# Changing a nanobody against ribosomal silencing factor RsfS

Target, bacterial RsfS: MIRLLWKKKADDIVLLNLKKLSSMTDYFVICSAGSDIHARVLADTVMEGLKGKAEVSHIEGYDGGKWILIDCYQVVLHIFRPEVREYYALERLWGDAPREDFPEG

Starting nanobody, numbered sequentially rather than by an antibody scheme: QVQLVESGGGLVQAGGSLRLSCAASGRTFLINLSGWFRQAPGKEREFVAAIDLLLGSTYYADSVKGRFTISRDNAKNTVYLQMNSLKPEDTAVYYCAASFTPLEPGEESAYSYWGQGTQVTVSS

All structures and binding outcomes described here were computed, and none was measured in an experiment.

## Step 1: F100V and P102Y

With F100V and P102Y, predicted affinity diminished versus the starting design, which remained the reference. Neither version of this CDR3 loop gave a reliable placement on the target, so contacts could not explain the loss.

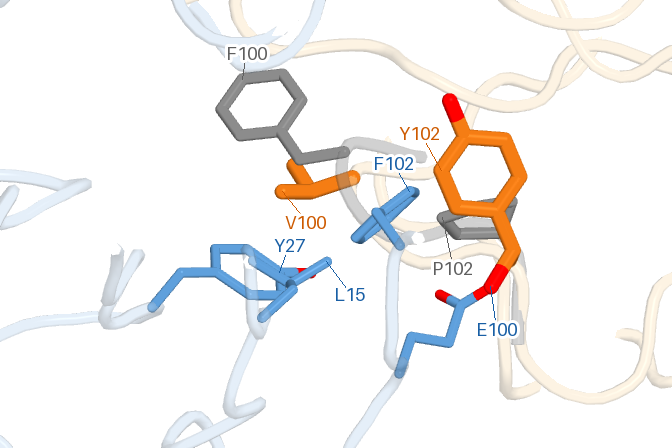
F100V and P102Y near target Leu15, Tyr27, Glu100 and Phe102 (blue), with the old binder laid onto the new pose, old side chains gray and new ones orange. Dashes in these pictures mark polar contacts in a single prediction; the text counts only contacts that most of the models share.

## Step 2: F100S and T101V

The computed verdict on F100S and T101V was a gain, and this design became the reference. The nanobody now had a credible placement, with backbone hydrogen bonds linking both CDR3 residues to target Glu60. Ser100 rested against target Leu69, and Val101 against target Glu60 and Trp67. Together, the changes may have let the loop settle against these strands.

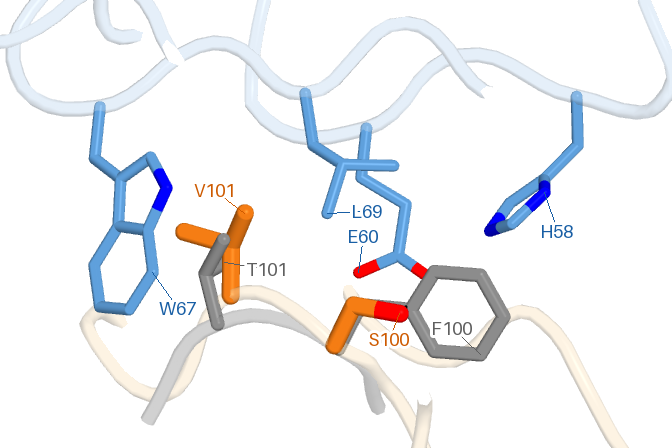
F100S and T101V with target His58, Glu60, Trp67 and Leu69.

## Step 3: F29Q and L54I

With F29Q and L54I, the design was predicted to outperform the reference, and replaced it. In CDR1, Phe29 had touched target Met24, Thr25 and Phe28, whereas Gln29 lay against target Trp94. In CDR2, Ile54 kept target Tyr88 but gave up Trp67 and Leu90. The benefit may have been indirect: binder Arg27 gained a hydrogen bond to target Thr25, and binder Leu30 reached target Val76.

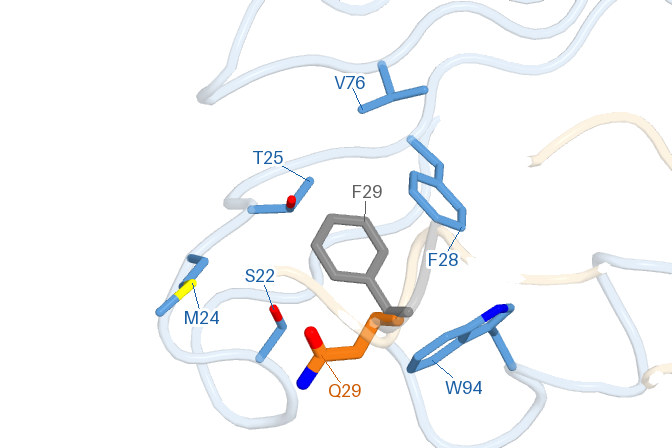
F29Q with target Met24, Thr25, Phe28 and Trp94.

## Step 4: Q29E and S100N

The binder with Q29E and S100N was a comparable predicted hit to the reference, which stayed. Glu29 added hydrogen bonds to target Ser22 and Thr25, while Asn100 reproduced the contacts of serine. The extra bonds may only have repaid the cost of taking a charged group out of water.

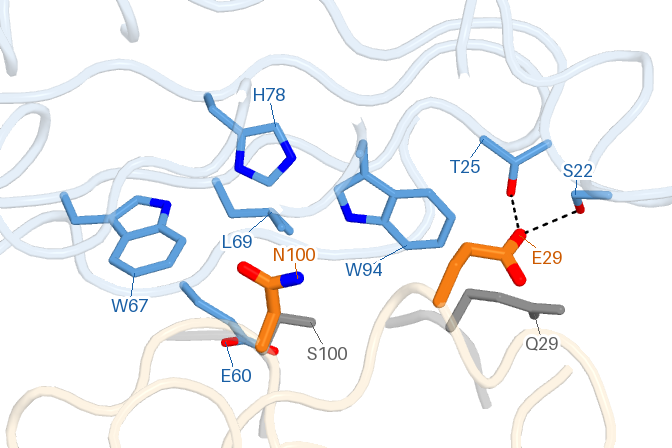
Q29E and S100N with target Ser22, Thr25, Glu60, Leu69 and Trp94.

## Step 5: V101L and S112P

Per the model, V101L and S112P probably lowered affinity, and they were dropped. Both CDR3 positions still touched target Glu60 but lost their hydrogen bonds to it; proline has neither a hydroxyl nor a backbone NH to donate. Binder Asp52 also lost its bond to target Tyr88. New bonds from binder Ser99 and Ser100 to target Glu60 apparently did not compensate.

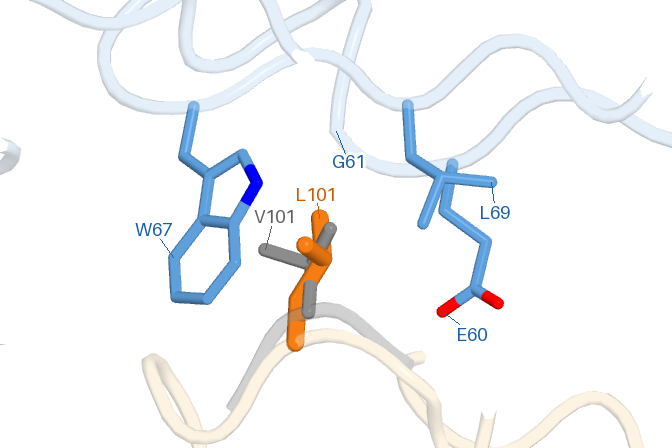
V101L with target Glu60, Trp67 and Leu69.

## Step 6: V101I and A110S

Modelled affinity fell with V101I and A110S, so the reference stood. Ile101 retained valine's contacts, and Ser110 in CDR3 made no lasting contact. Binder Ser100 traded its packing against target Leu69 for another hydrogen bond to target Glu60. These small shifts did not clearly explain the loss.

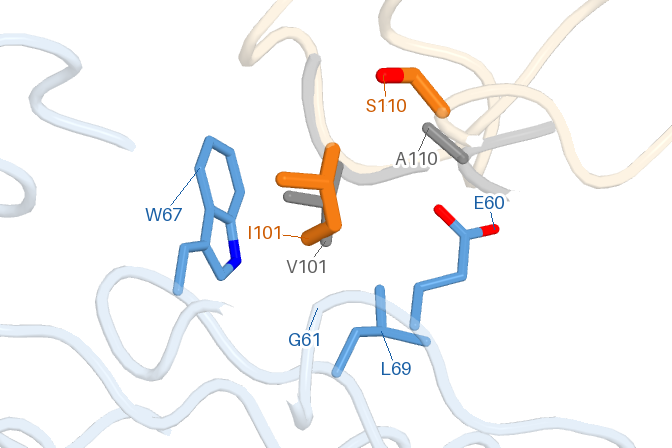
V101I and A110S with target Glu60, Trp67 and Leu69.

## Step 7: L55R and G106L

For L55R and G106L, the predicted verdict was a gain, and both entered the reference. In CDR2, Arg55 lay against target Tyr87 and Tyr88 as leucine had, and added a hydrogen bond to the Tyr87 backbone. Arginine's long stem and polar tip plausibly suited both jobs. Leu106 in CDR3 stayed clear of the target, though an indirect contribution remained possible.

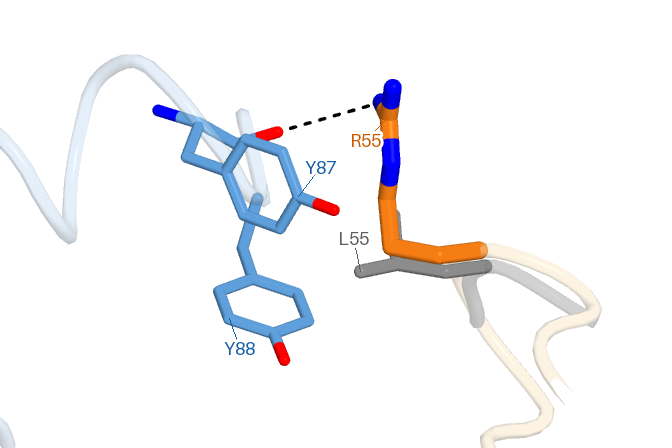
L55R with target Tyr87 and Tyr88.

## Step 8: R55H and S99P

The binder with R55H and S99P was predicted to be a far weaker hit, and was set aside. His55 preserved arginine's contacts, and position 99 in CDR3 still only grazed target Glu60. However, binder Asp52 lost its hydrogen bond to target Tyr88. Proline's constrained backbone may have distorted the binding loops.

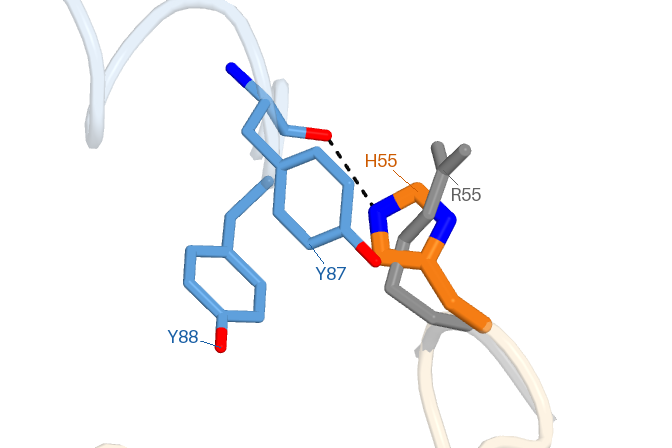
R55H with target Tyr87 and Tyr88.

## Step 9: R27L and S99L

R27L and S99L gave a much weaker predicted hit than the reference, and neither was kept. In CDR1, Arg27 had formed a salt bridge with target Asp71 and hydrogen bonds to target Thr25 and the Tyr73 backbone. Leucine offered only packing, a likely source of the loss. Binder Leu99 hardly met the target, but its bulk could also have mattered, and binder Asp52 again lost its bond to target Tyr88.

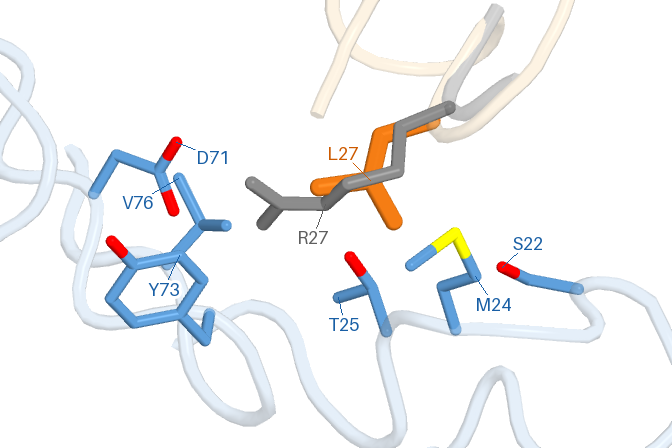
R27L with target Met24, Thr25, Asp71 and Tyr73.

## Step 10: S112D and Y113R

According to the model, S112D and Y113R probably reduced affinity, leaving the reference unchanged. Binder Ser112 had hydrogen-bonded to target Glu60. Asp112 bonded to target His58 instead and placed a negative charge beside that glutamate, which was likely repulsive. Next along CDR3, Arg113 lost tyrosine's hydrogen bond to target His58.

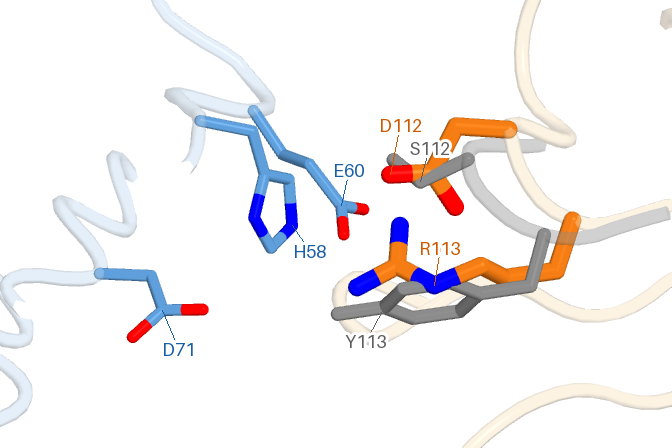
S112D and Y113R with target His58, Glu60 and Asp71.

## Step 11: L103Y and S112D

With L103Y and S112D, predicted affinity diminished sharply, and the pair was discarded. The nanobody could no longer be placed reliably. Leu103 in CDR3 had nestled among target Lys66, Val84 and Tyr88, where tyrosine may have been too large. Binder Asp112 may again have repelled target Glu60.

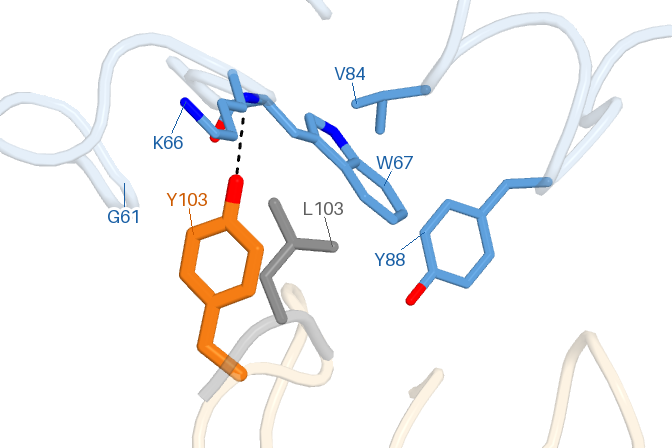
L103Y with target Lys66, Trp67, Val84 and Tyr88.

## Step 12: S100I and S112T

The computed verdict on S100I and S112T was neutral, and the reference stayed. Ile100 retained the backbone hydrogen bond to target Glu60, which needs no polar side chain. Thr112, bearing a hydroxyl like serine, also kept its bond to that glutamate. Both added packing, perhaps offset by losses such as the bond from binder Tyr113 to target His58.

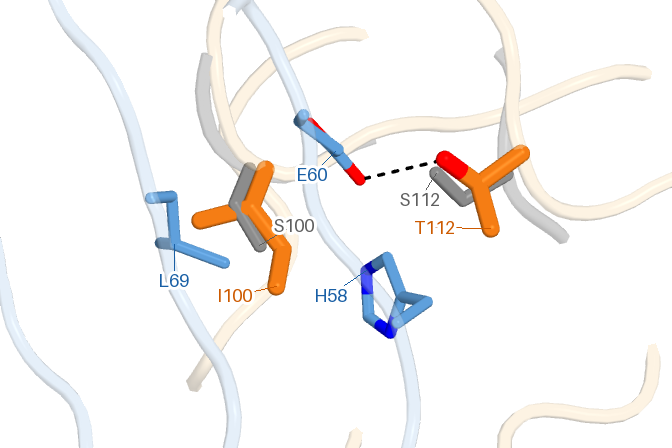
S100I and S112T with target His58, Glu60 and Leu69.

## Step 13: G26L and R55Y

With G26L and R55Y, the design was expected to match the reference, and was not adopted. Tyr55 maintained the packing against target Tyr87 and Tyr88 and the bond to the Tyr87 backbone, suggesting that a positive charge was not essential here. Leu26 in CDR1 had no persistent contact.

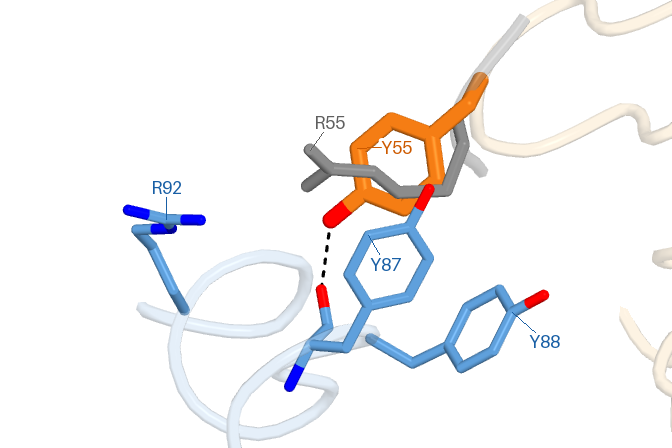
R55Y with target Tyr87, Tyr88 and Arg92.

## Step 14: G26M and S99A

The binder with G26M and S99A was a stronger predicted hit and became the reference. Direct contacts explained little: Met26 did not engage the target steadily, and Ala99 merely brushed target Glu60. Binder Val101 gained contact with target Leu69 while binder Leu30 left target Val76, so the loops may have settled differently.

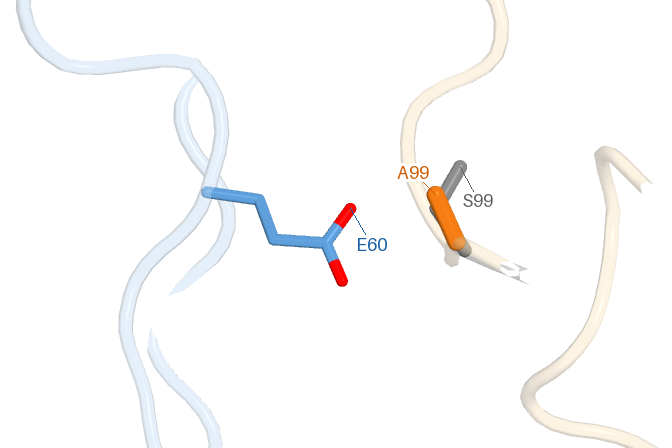
S99A with target Glu60.

## Step 15: I54T and Y113R

Per the model, I54T and Y113R probably lowered affinity greatly, and both were rejected. Thr54 still met target Tyr88, but offered its ring less nonpolar surface. Arg113 kept a hydrogen bond to target His58 but lacked tyrosine's packing, and binder Gln29 left target Trp94. Poorer packing at any of these sites could have contributed.

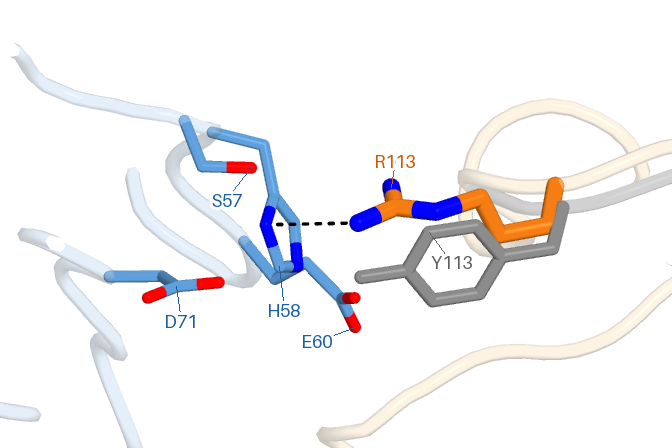
Y113R with target Ser57, His58, Glu60 and Asp71.

## Step 16: I54L and S100F

With I54L and S100F, computed affinity fell far below that of the reference, which was retained. Yet both restored residues touched more of the target: Leu54 added Trp67 and Leu90, and Phe100 lay against His58, Glu60 and Leu69. Binder Gln29 lost target Trp94. The added contacts may have come at the expense of overall fit.

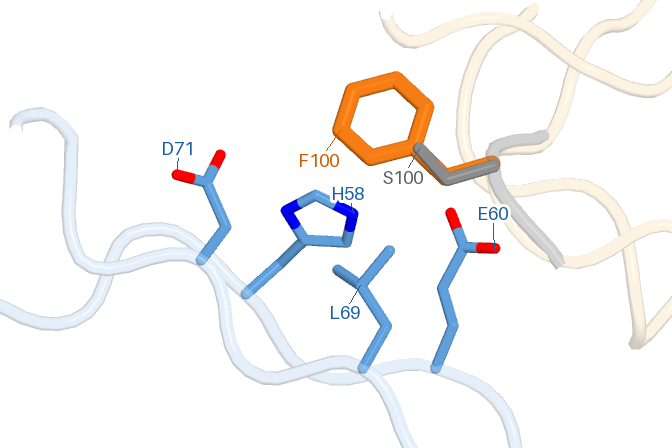
S100F with target His58, Glu60, Leu69 and Asp71.

## Step 17: Q29F and I54L

The predicted verdict on Q29F and I54L was a loss, so the reference held. Phe29 packed more widely but could not form glutamine's hydrogen bond to target Ser22, while Leu54 added target Trp67. Binder Arg27 lost its bond to the backbone of target Met24, and binder Val101 left target Leu69. This reversal of step 3 supported Gln29 and Ile54 as a pair, without separating their effects.

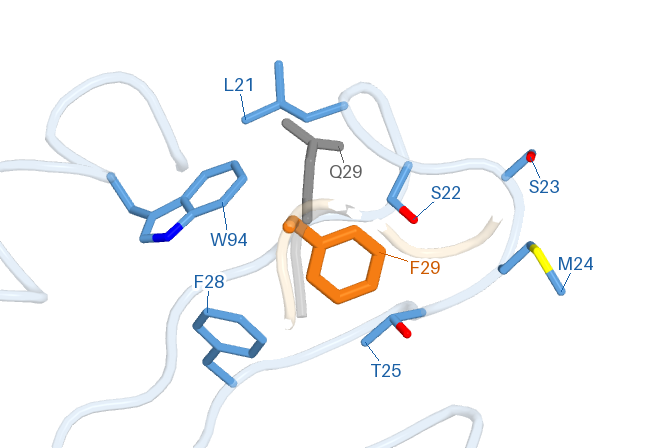
Q29F with target Ser22, Met24, Thr25, Phe28 and Trp94.

## The best design

The design from step 14 was best overall, with far better predicted binding than the start. It carried G26M, F29Q, L54I, L55R, S99A, F100S, T101V and G106L.

Final sequence: QVQLVESGGGLVQAGGSLRLSCAASMRTQLINLSGWFRQAPGKEREFVAAIDLIRGSTYYADSVKGRFTISRDNAKNTVYLQMNSLKPEDTAVYYCAAASVPLEPLEESAYSYWGQGTQVTVSS

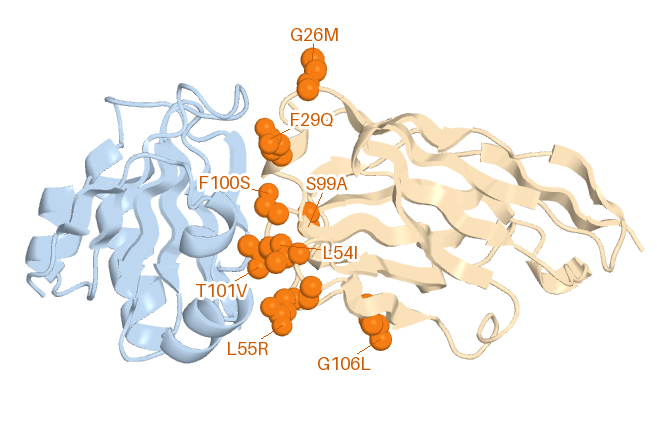
The final complex, with the target pale blue, the binder pale orange and side chains that differ from the start as orange spheres.

## What RsfS wants from a binder

Because changes came in pairs, preferences at single positions are inferences. Along the target's strands, the predictions favored backbone hydrogen bonds from binder positions 100 and 101 to target Glu60, with valine at 101 against target Trp67 and Leu69. Position 100 accepted serine, asparagine or isoleucine. A small hydroxyl side chain at 112 suited target Glu60, and tyrosine at 113 suited target His58.

Around target Tyr88, they favored nonpolar packing from binder Ile54, Pro102 and Leu103, a hydrogen bond from binder Asp52, and a residue at 55 able to both pack and bond to the backbone of target Tyr87. In CDR1, they favored Arg27 paired with target Asp71, and Gln29 between target Ser22 and Trp94.

The predictions disfavored designs with proline or leucine in place of a small residue at 99, phenylalanine at 29 or 100, larger side chains at 101 to 103, or leucine at 27. The same held for leucine or threonine at 54, aspartate or proline at 112, and arginine at 113.